A tryptophan on a β-strand, accompanied by other aromatic residues and several helical glutamates, marked the site studied on the target, an archaeal molybdopterin synthase catalytic subunit.

Target sequence: MLPPGVYKKGSIDFLDIYREVITSLPREAGSVLTFIGVTKAFGLKEVKKLEMESYEELANSAIAEICKEVEEKYNVFLVRIYHLIGEFEVGEPLVFVVVVSRSRKEGLDALKEAIERYKSEPALWKKEIYLDDSYQWISHA

Starting minibinder, 64 residues: LLDRAANPMEMSDAEFRRWVRKNLRKLQAVLEAVPKFSEDGRPAVLEDVADDLAELVRIVRARQ

Co-folded model of the target and the binder:
């Protein structure tokens, strides 16, 4: 299974990761939860495309730490986060999060924390390019 | 960029020092990496570093 972290758009397939998760479940697993973040049509203005930049080494470290800490905190079997970098059109997937747990209750708690943290802690920055070709780099806090 | 896993006001003193150190090291690494980003994006990176440094100052003062 690919390590969690950042990947160039086109270098991985989220469906292959999902298939690997499903075919390797622990016998005690009762829940697989997934989240796919997609490129929205609207930010400050209507979005033409989105560019994602990263300091990959630091982003990978932060993502791996989030996955490990959330697994331990909620006592779930697996937390994985795969965030794409590069250039995206509206509707294209950006990030895949998967959680494997005994039940949906702790799985949902783990998924919520993983999503909240990947949006702010990794060294990832987003440039929104609008229909009039103006742009804005989005600050995340 | 700050580690949001736990409430820094509820940590032990030892946990708090480790938490602050960890976040400062992360902010330093991002700051040193600024030249690796697109020139037009560097202000956004610096703004995030500045905002998180300001937040750390507020948190340290609140722990007194």
């Amino acid at each position: 299974m690919l390590p969690p972290g950042v990947y160039k758009k086109g270098s991985i397939d989220f469906l292959d990761i999902y298939r690997e998760v499903i075919t390797s479940l622990p016998r005690e697993a009762g829940s697989v939860l997934t989240f796919i973040g997609v490129t929205k049509a609207f930010g400050l203005k209507e979005v033409k495309k989105l560019e994602m930049e990263s300091y990959e080494e630091l982003a990978n470290s932060a993502i791996a730490e989030i996955c490990k800490e959330v697994e331990e905190k909620y006592n779930v079997f697996l937390v994985r986060i795969y965030h794409l970098i590069g250039e995206f059109e509206v509707g294209e997937p950006l990030v895949f999060v998967v959680v494997v747990s005994r039940s949906r209750k702790e799985g949902l708690d783990a998924l919520k924390e993983a999503i909240e943290r990947y949006k702010s802690e990794p060294a990832l920055w987003k440039k929104e390019i609008y229909l009039d070709d103006s742009y804005q780099w989005i600050s995340h806090a | 960029l700050l580690d949001r896993a736990a409430n820094p006001m509820e940590m032990s003193d030892a946990e708090f020092r480790r938490w602050v150190r960890k976040n400062l090291r992360k902010l330093q690494a991002v700051l040193e990496a600024v030249p690796k980003f697109s020139e037009d994006g560097r202000p956004a990176v610096l703004e995030d570093v500045a905002d998180d440094l300001a937040e750390l100052v507020r948190i340290v003062r609140a722990r007194q």

All structures and outcomes were computed from predicted interfaces, and none was measured. The tryptophan, target W125, was initially contacted by binder L1 in the N-terminal loop, V30 in helix 1, F37 in the connecting loop, and V45 and D48 in helix 2. Each step mutated the best binder so far, the incumbent, which was replaced only by a variant that ranked above it.

In step 1, the predictions indicated that G41V/D48Y may well bind less tightly than the incumbent. In helix 2, G41 had grazed target W137, while D48 had hydrogen-bonded to target W125 and the H140 backbone. The variant could not be placed reliably on the target. Either larger side chain may have crowded the interface, and neither was kept.

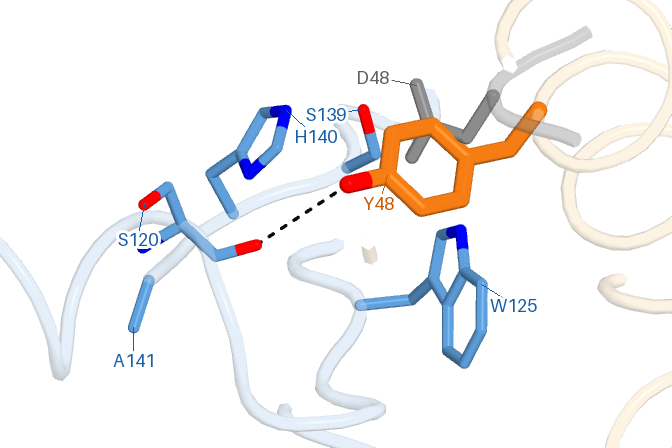
D48Y, with the old side chain in gray, the new one in orange, and target S120, W125, S139, H140 and A141 in blue. Each close-up shows one of several predicted models, with close polar atoms joined by dashes; the text counts only contacts that most of the models share.

In step 2, the computed outcome of A5G for target engagement was an improvement. Alanine and glycine at this loop position both made only marginal contact with target E69, E113, R117 and their neighbors, and binder K36 lost its packing against target Y55. The contacts did not explain the gain, although glycine may have eased the loop's backbone geometry. A5G was carried forward.

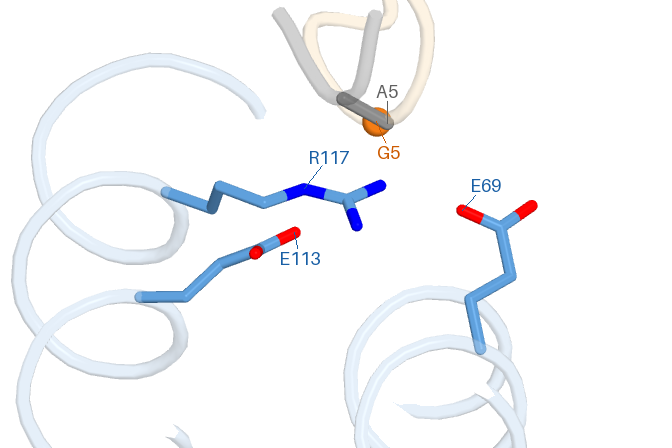
A5G with target E69, E113 and R117.

With L2A/E47A in place at step 3, the modelled binder appeared to underperform the incumbent by a wide margin. Loop residue L2 had only brushed target E121, as E47 in helix 2 had target S139, yet the variant had no dependable binding orientation. Such faint contacts did not account for the loss, and the pair was dropped.

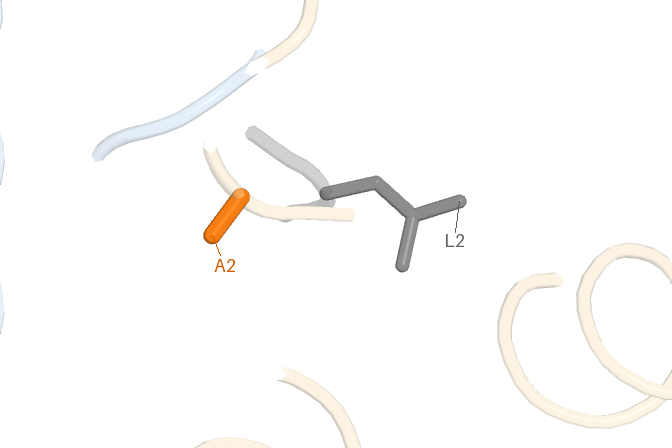
L2A, with no target residue near enough to be drawn.

F37Y/V45W, in step 4, was expected to weaken binding greatly. Binder Y37 still lay against target S54 and Y55 but lost the contact that phenylalanine had made with W125, while binder position 45 still reached that tryptophan. The added hydroxyl, the bulky indole or both may have disturbed the fit around it. The incumbent stood.

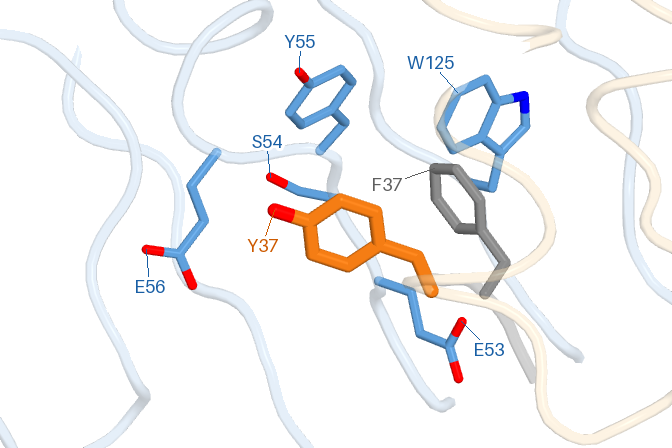
F37Y with target E53, S54, Y55, E56 and W125.

After R21E/D48N in step 5, the binder was predicted to hold the target more tightly than the incumbent did. Position 21 in helix 1 made no persistent target contact with either side chain. N48 kept the hydrogen bond to target W125 and the packing against S139, but both it and binder L1 lost contact with target H140. No new contact explained the gain, and both mutations were carried forward.

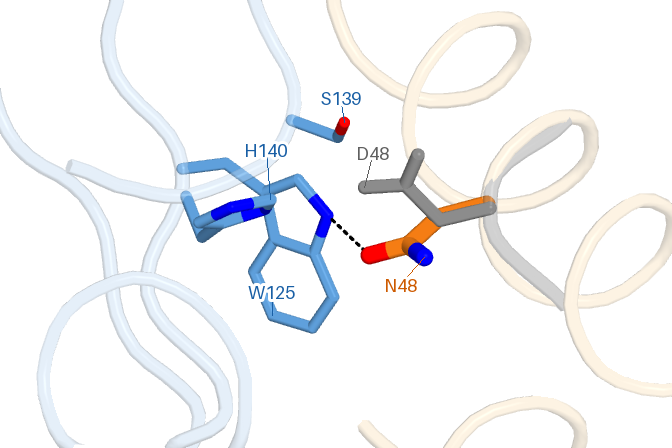
D48N with target W125, S139 and H140.

Taken alone, L1F in step 6 gave a variant predicted to bind far less tightly than the incumbent. Phenylalanine rested against target A123 and W125 as leucine had, but the main-chain hydrogen bond to target S120 disappeared. The rigid ring may have shifted the binder's N-terminus out of position, and leucine was retained.

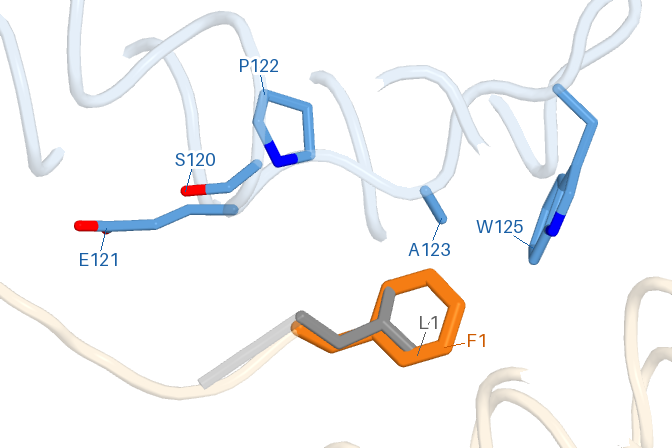
L1F with target S120, E121, P122, A123 and W125.

In step 7, the predicted outcome of L2Q/A44T was a large loss of engagement. Binder L2 had been peripheral to the interface, whereas A44 in helix 2 had sat against target W137. No trustworthy complex was obtained, so the contacts could not show which mutation was responsible. Neither was adopted at this step.

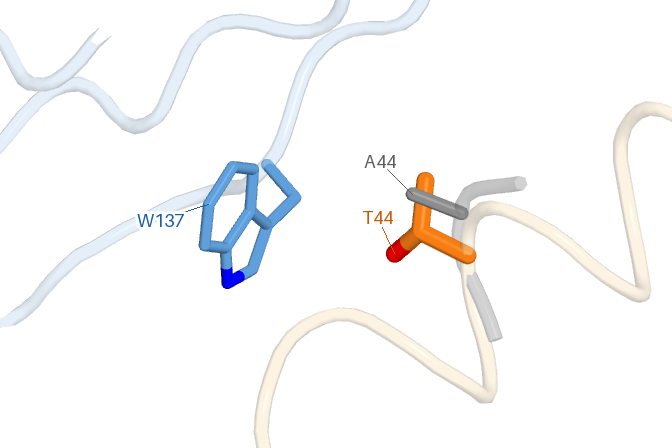
A44T with target W137.

With K22N/D40E in place at step 8, the binder appeared in the predictions to fall far short of the incumbent. The neutral N22 in helix 1 gave up the salt bridge to target E65. E40 in helix 2 kept the salt bridge to target K127 but lost the packing and side-chain hydrogen bond with W137, and binder S38 lost its backbone hydrogen bond to target E53. Both the missing charge and the longer acid were plausible causes, and the pair was discarded.

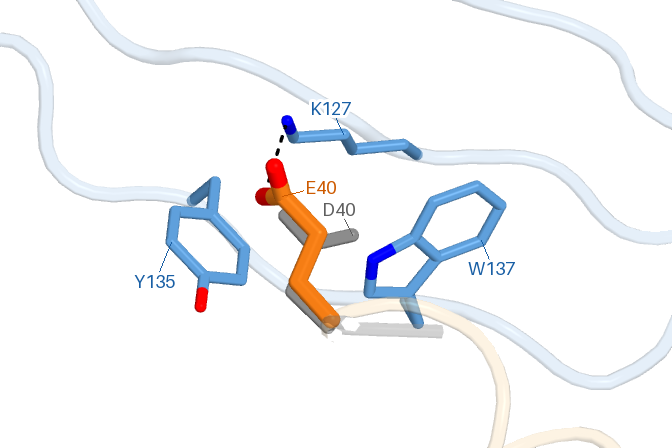
D40E with target K127, Y135 and W137.

K36R, in step 9, was expected to leave binding about as it was. At the end of helix 1, arginine settled against target Y55, which lysine had only skimmed. A flat guanidinium group can suit an aromatic ring, but the closer contact brought no clear benefit and K36 stayed.

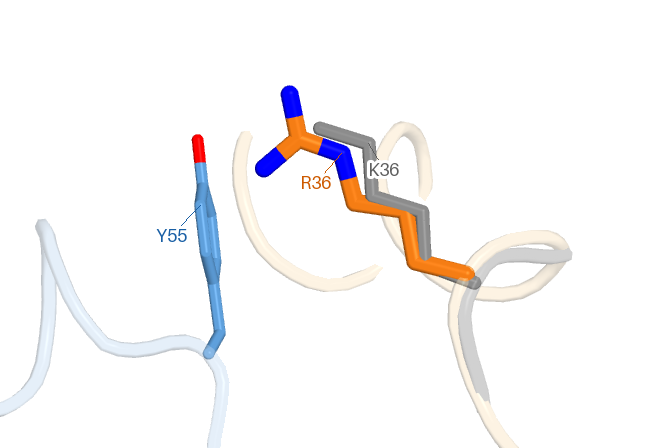
K36R with target Y55.

After K26R/A44T in step 10, the modelled binder held the target more tightly than the incumbent did. In helix 1, K26 had touched target L58 and hydrogen-bonded to the E121 backbone, whereas R26 formed a salt bridge with target E65. T44 extended its packing from target W137 to I138 and S139. Either the charge pairing or the wider packing could have helped, and both mutations were carried forward. The tolerance of threonine here suggested that L2Q had been the liability in step 7.

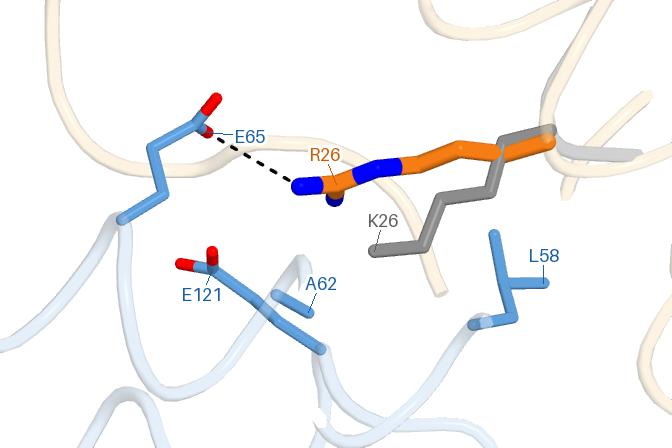
K26R with target L58, A62, E65 and E121.

In step 11, the models indicated that A29K alone may well bind as tightly as the incumbent. This helix 1 position lay against target L58 before and after, presumably because the aliphatic stem of lysine could stand in for a methyl group. Binder S38 also gained contact with target W137, but without a net benefit, so A29 was retained.

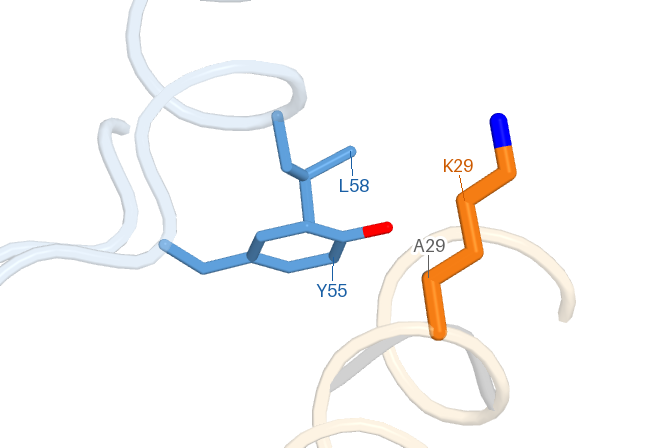
A29K with target Y55 and L58.

In step 12, the computed outcome of the reversion N48D was essentially no change. Aspartate kept the hydrogen bond to target W125 and, along with binder L1, regained contact with H140, while binder K22 added a salt bridge to target E69. Against this, binder L1, V30 and T44 lost packing with target A123, W125 and I138, respectively. N48 stayed. The tie hinted that R21E had contributed to step 5, although the sequence background had since changed.

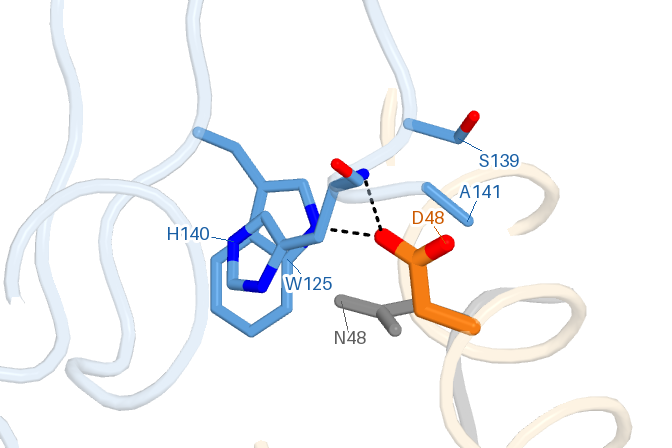
N48D with target W125, S139, H140 and A141.

With N48H in place at step 13, the binder appeared to match the incumbent in predicted binding. Histidine preserved the hydrogen bond to target W125 and added one to the backbone of target S139. Aspartate, asparagine and histidine can each accept a hydrogen bond from an indole NH, which may explain their similar performance. The incumbent was unchanged.

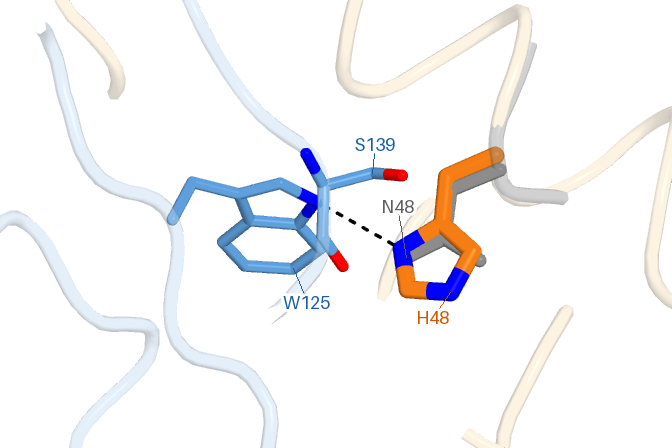
N48H with target W125 and S139.

S38K/V45W, in step 14, was expected to weaken binding severely. In the connecting loop, S38 had hydrogen-bonded to target E53 through both backbone and side chain, whereas K38 found no stable partner despite its complementary charge. W45 still met target W125, but binder L1 lost contact with that residue and binder F37 came away from target S54 and Y55. The pair was rejected. Together with step 4, this suggested crowding by V45W, although that mutation was not tested alone.

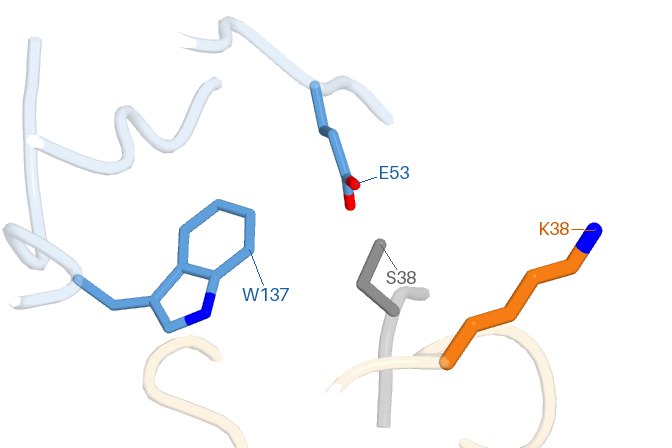
S38K with target E53 and W137.

After D3E/V45P in step 15, the binder was predicted to hold the target far more loosely than the incumbent did. Loop residue D3 had formed a salt bridge with target R117, and V45 had abutted target W125, but the variant yielded no reliable bound arrangement. Proline lacks the backbone NH needed within a helix and may have distorted helix 2. Neither mutation was kept.

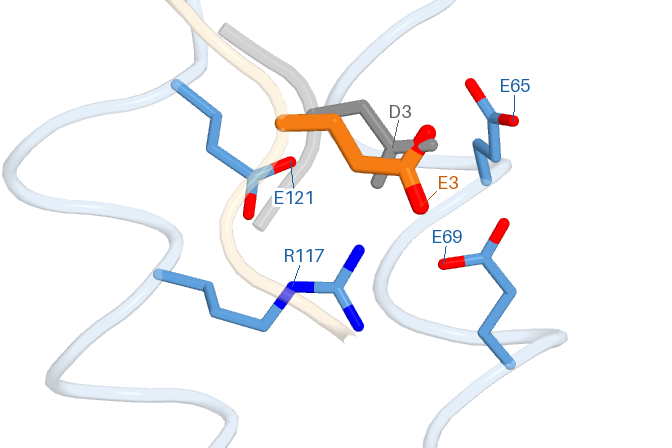
D3E with target E65, E69, R117 and E121.

Taken alone, D3A in step 16 was computed to bind about as tightly as the incumbent. Alanine gave up the salt bridge to target R117 but also removed a negative charge from the vicinity of target E65, E69 and E121, and these effects may have cancelled. D3 was retained. Its dispensability pointed toward V45P as the problem in step 15, without excluding D3E.

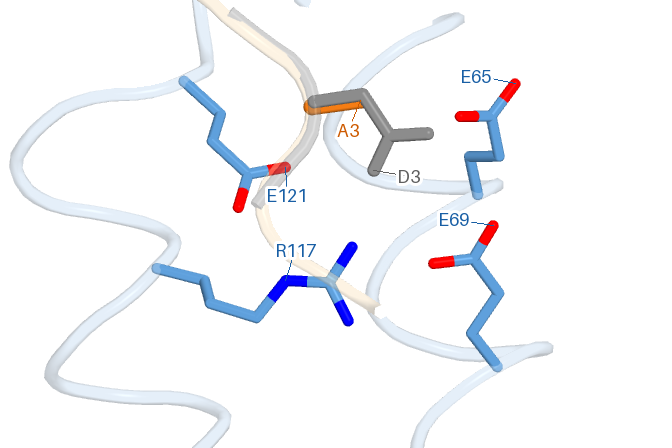
D3A with target E65, E69, R117 and E121.

The best design in the series was the incumbent from step 10, which carried A5G/R21E/K26R/A44T/D48N relative to the start. It ranked far above the start in predicted binding, and its interface was modelled with confidence.

Final sequence: LLDRGANPMEMSDAEFRRWVEKNLRRLQAVLEAVPKFSEDGRPTVLENVADDLAELVRIVRARQ

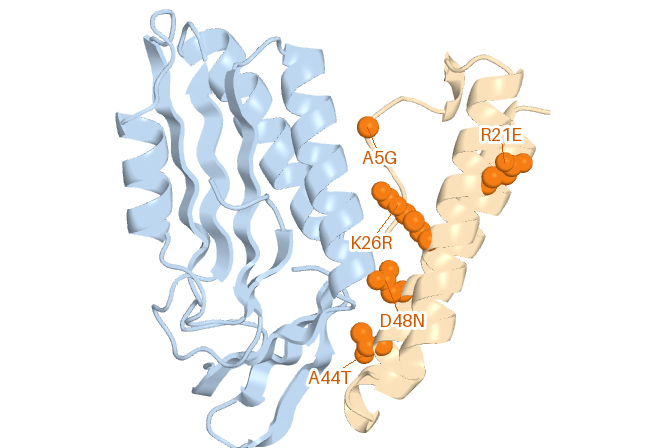
The whole final complex, with the target in pale blue, the binder in pale orange, and side chains that differ from the start as orange spheres.

Overall, the predictions favored a close hydrophobic fit around target W125, supplied by binder L1, V30, F37 and V45, with a hydrogen-bonding asparagine, aspartate or histidine at position 48. Along the target's strands, the favored binder offered S38 to E53, the short acid D40 to K127 and W137, and a compact threonine at position 44 to W137, I138 and S139. Basic side chains at binder positions 22 and 26 suited target E65. Glycine was preferred to alanine at binder position 5, the only gain isolated to one mutation, while positions 3, 29 and 36 each tolerated a substitution without benefit.

The predictions disfavored phenylalanine at binder position 1. On the less direct evidence of paired mutations, they also argued against tryptophan or proline at position 45, replacement of L2, added bulk at positions 37, 38, 40 and 41, tyrosine at position 48, and loss of the positive charge at position 22.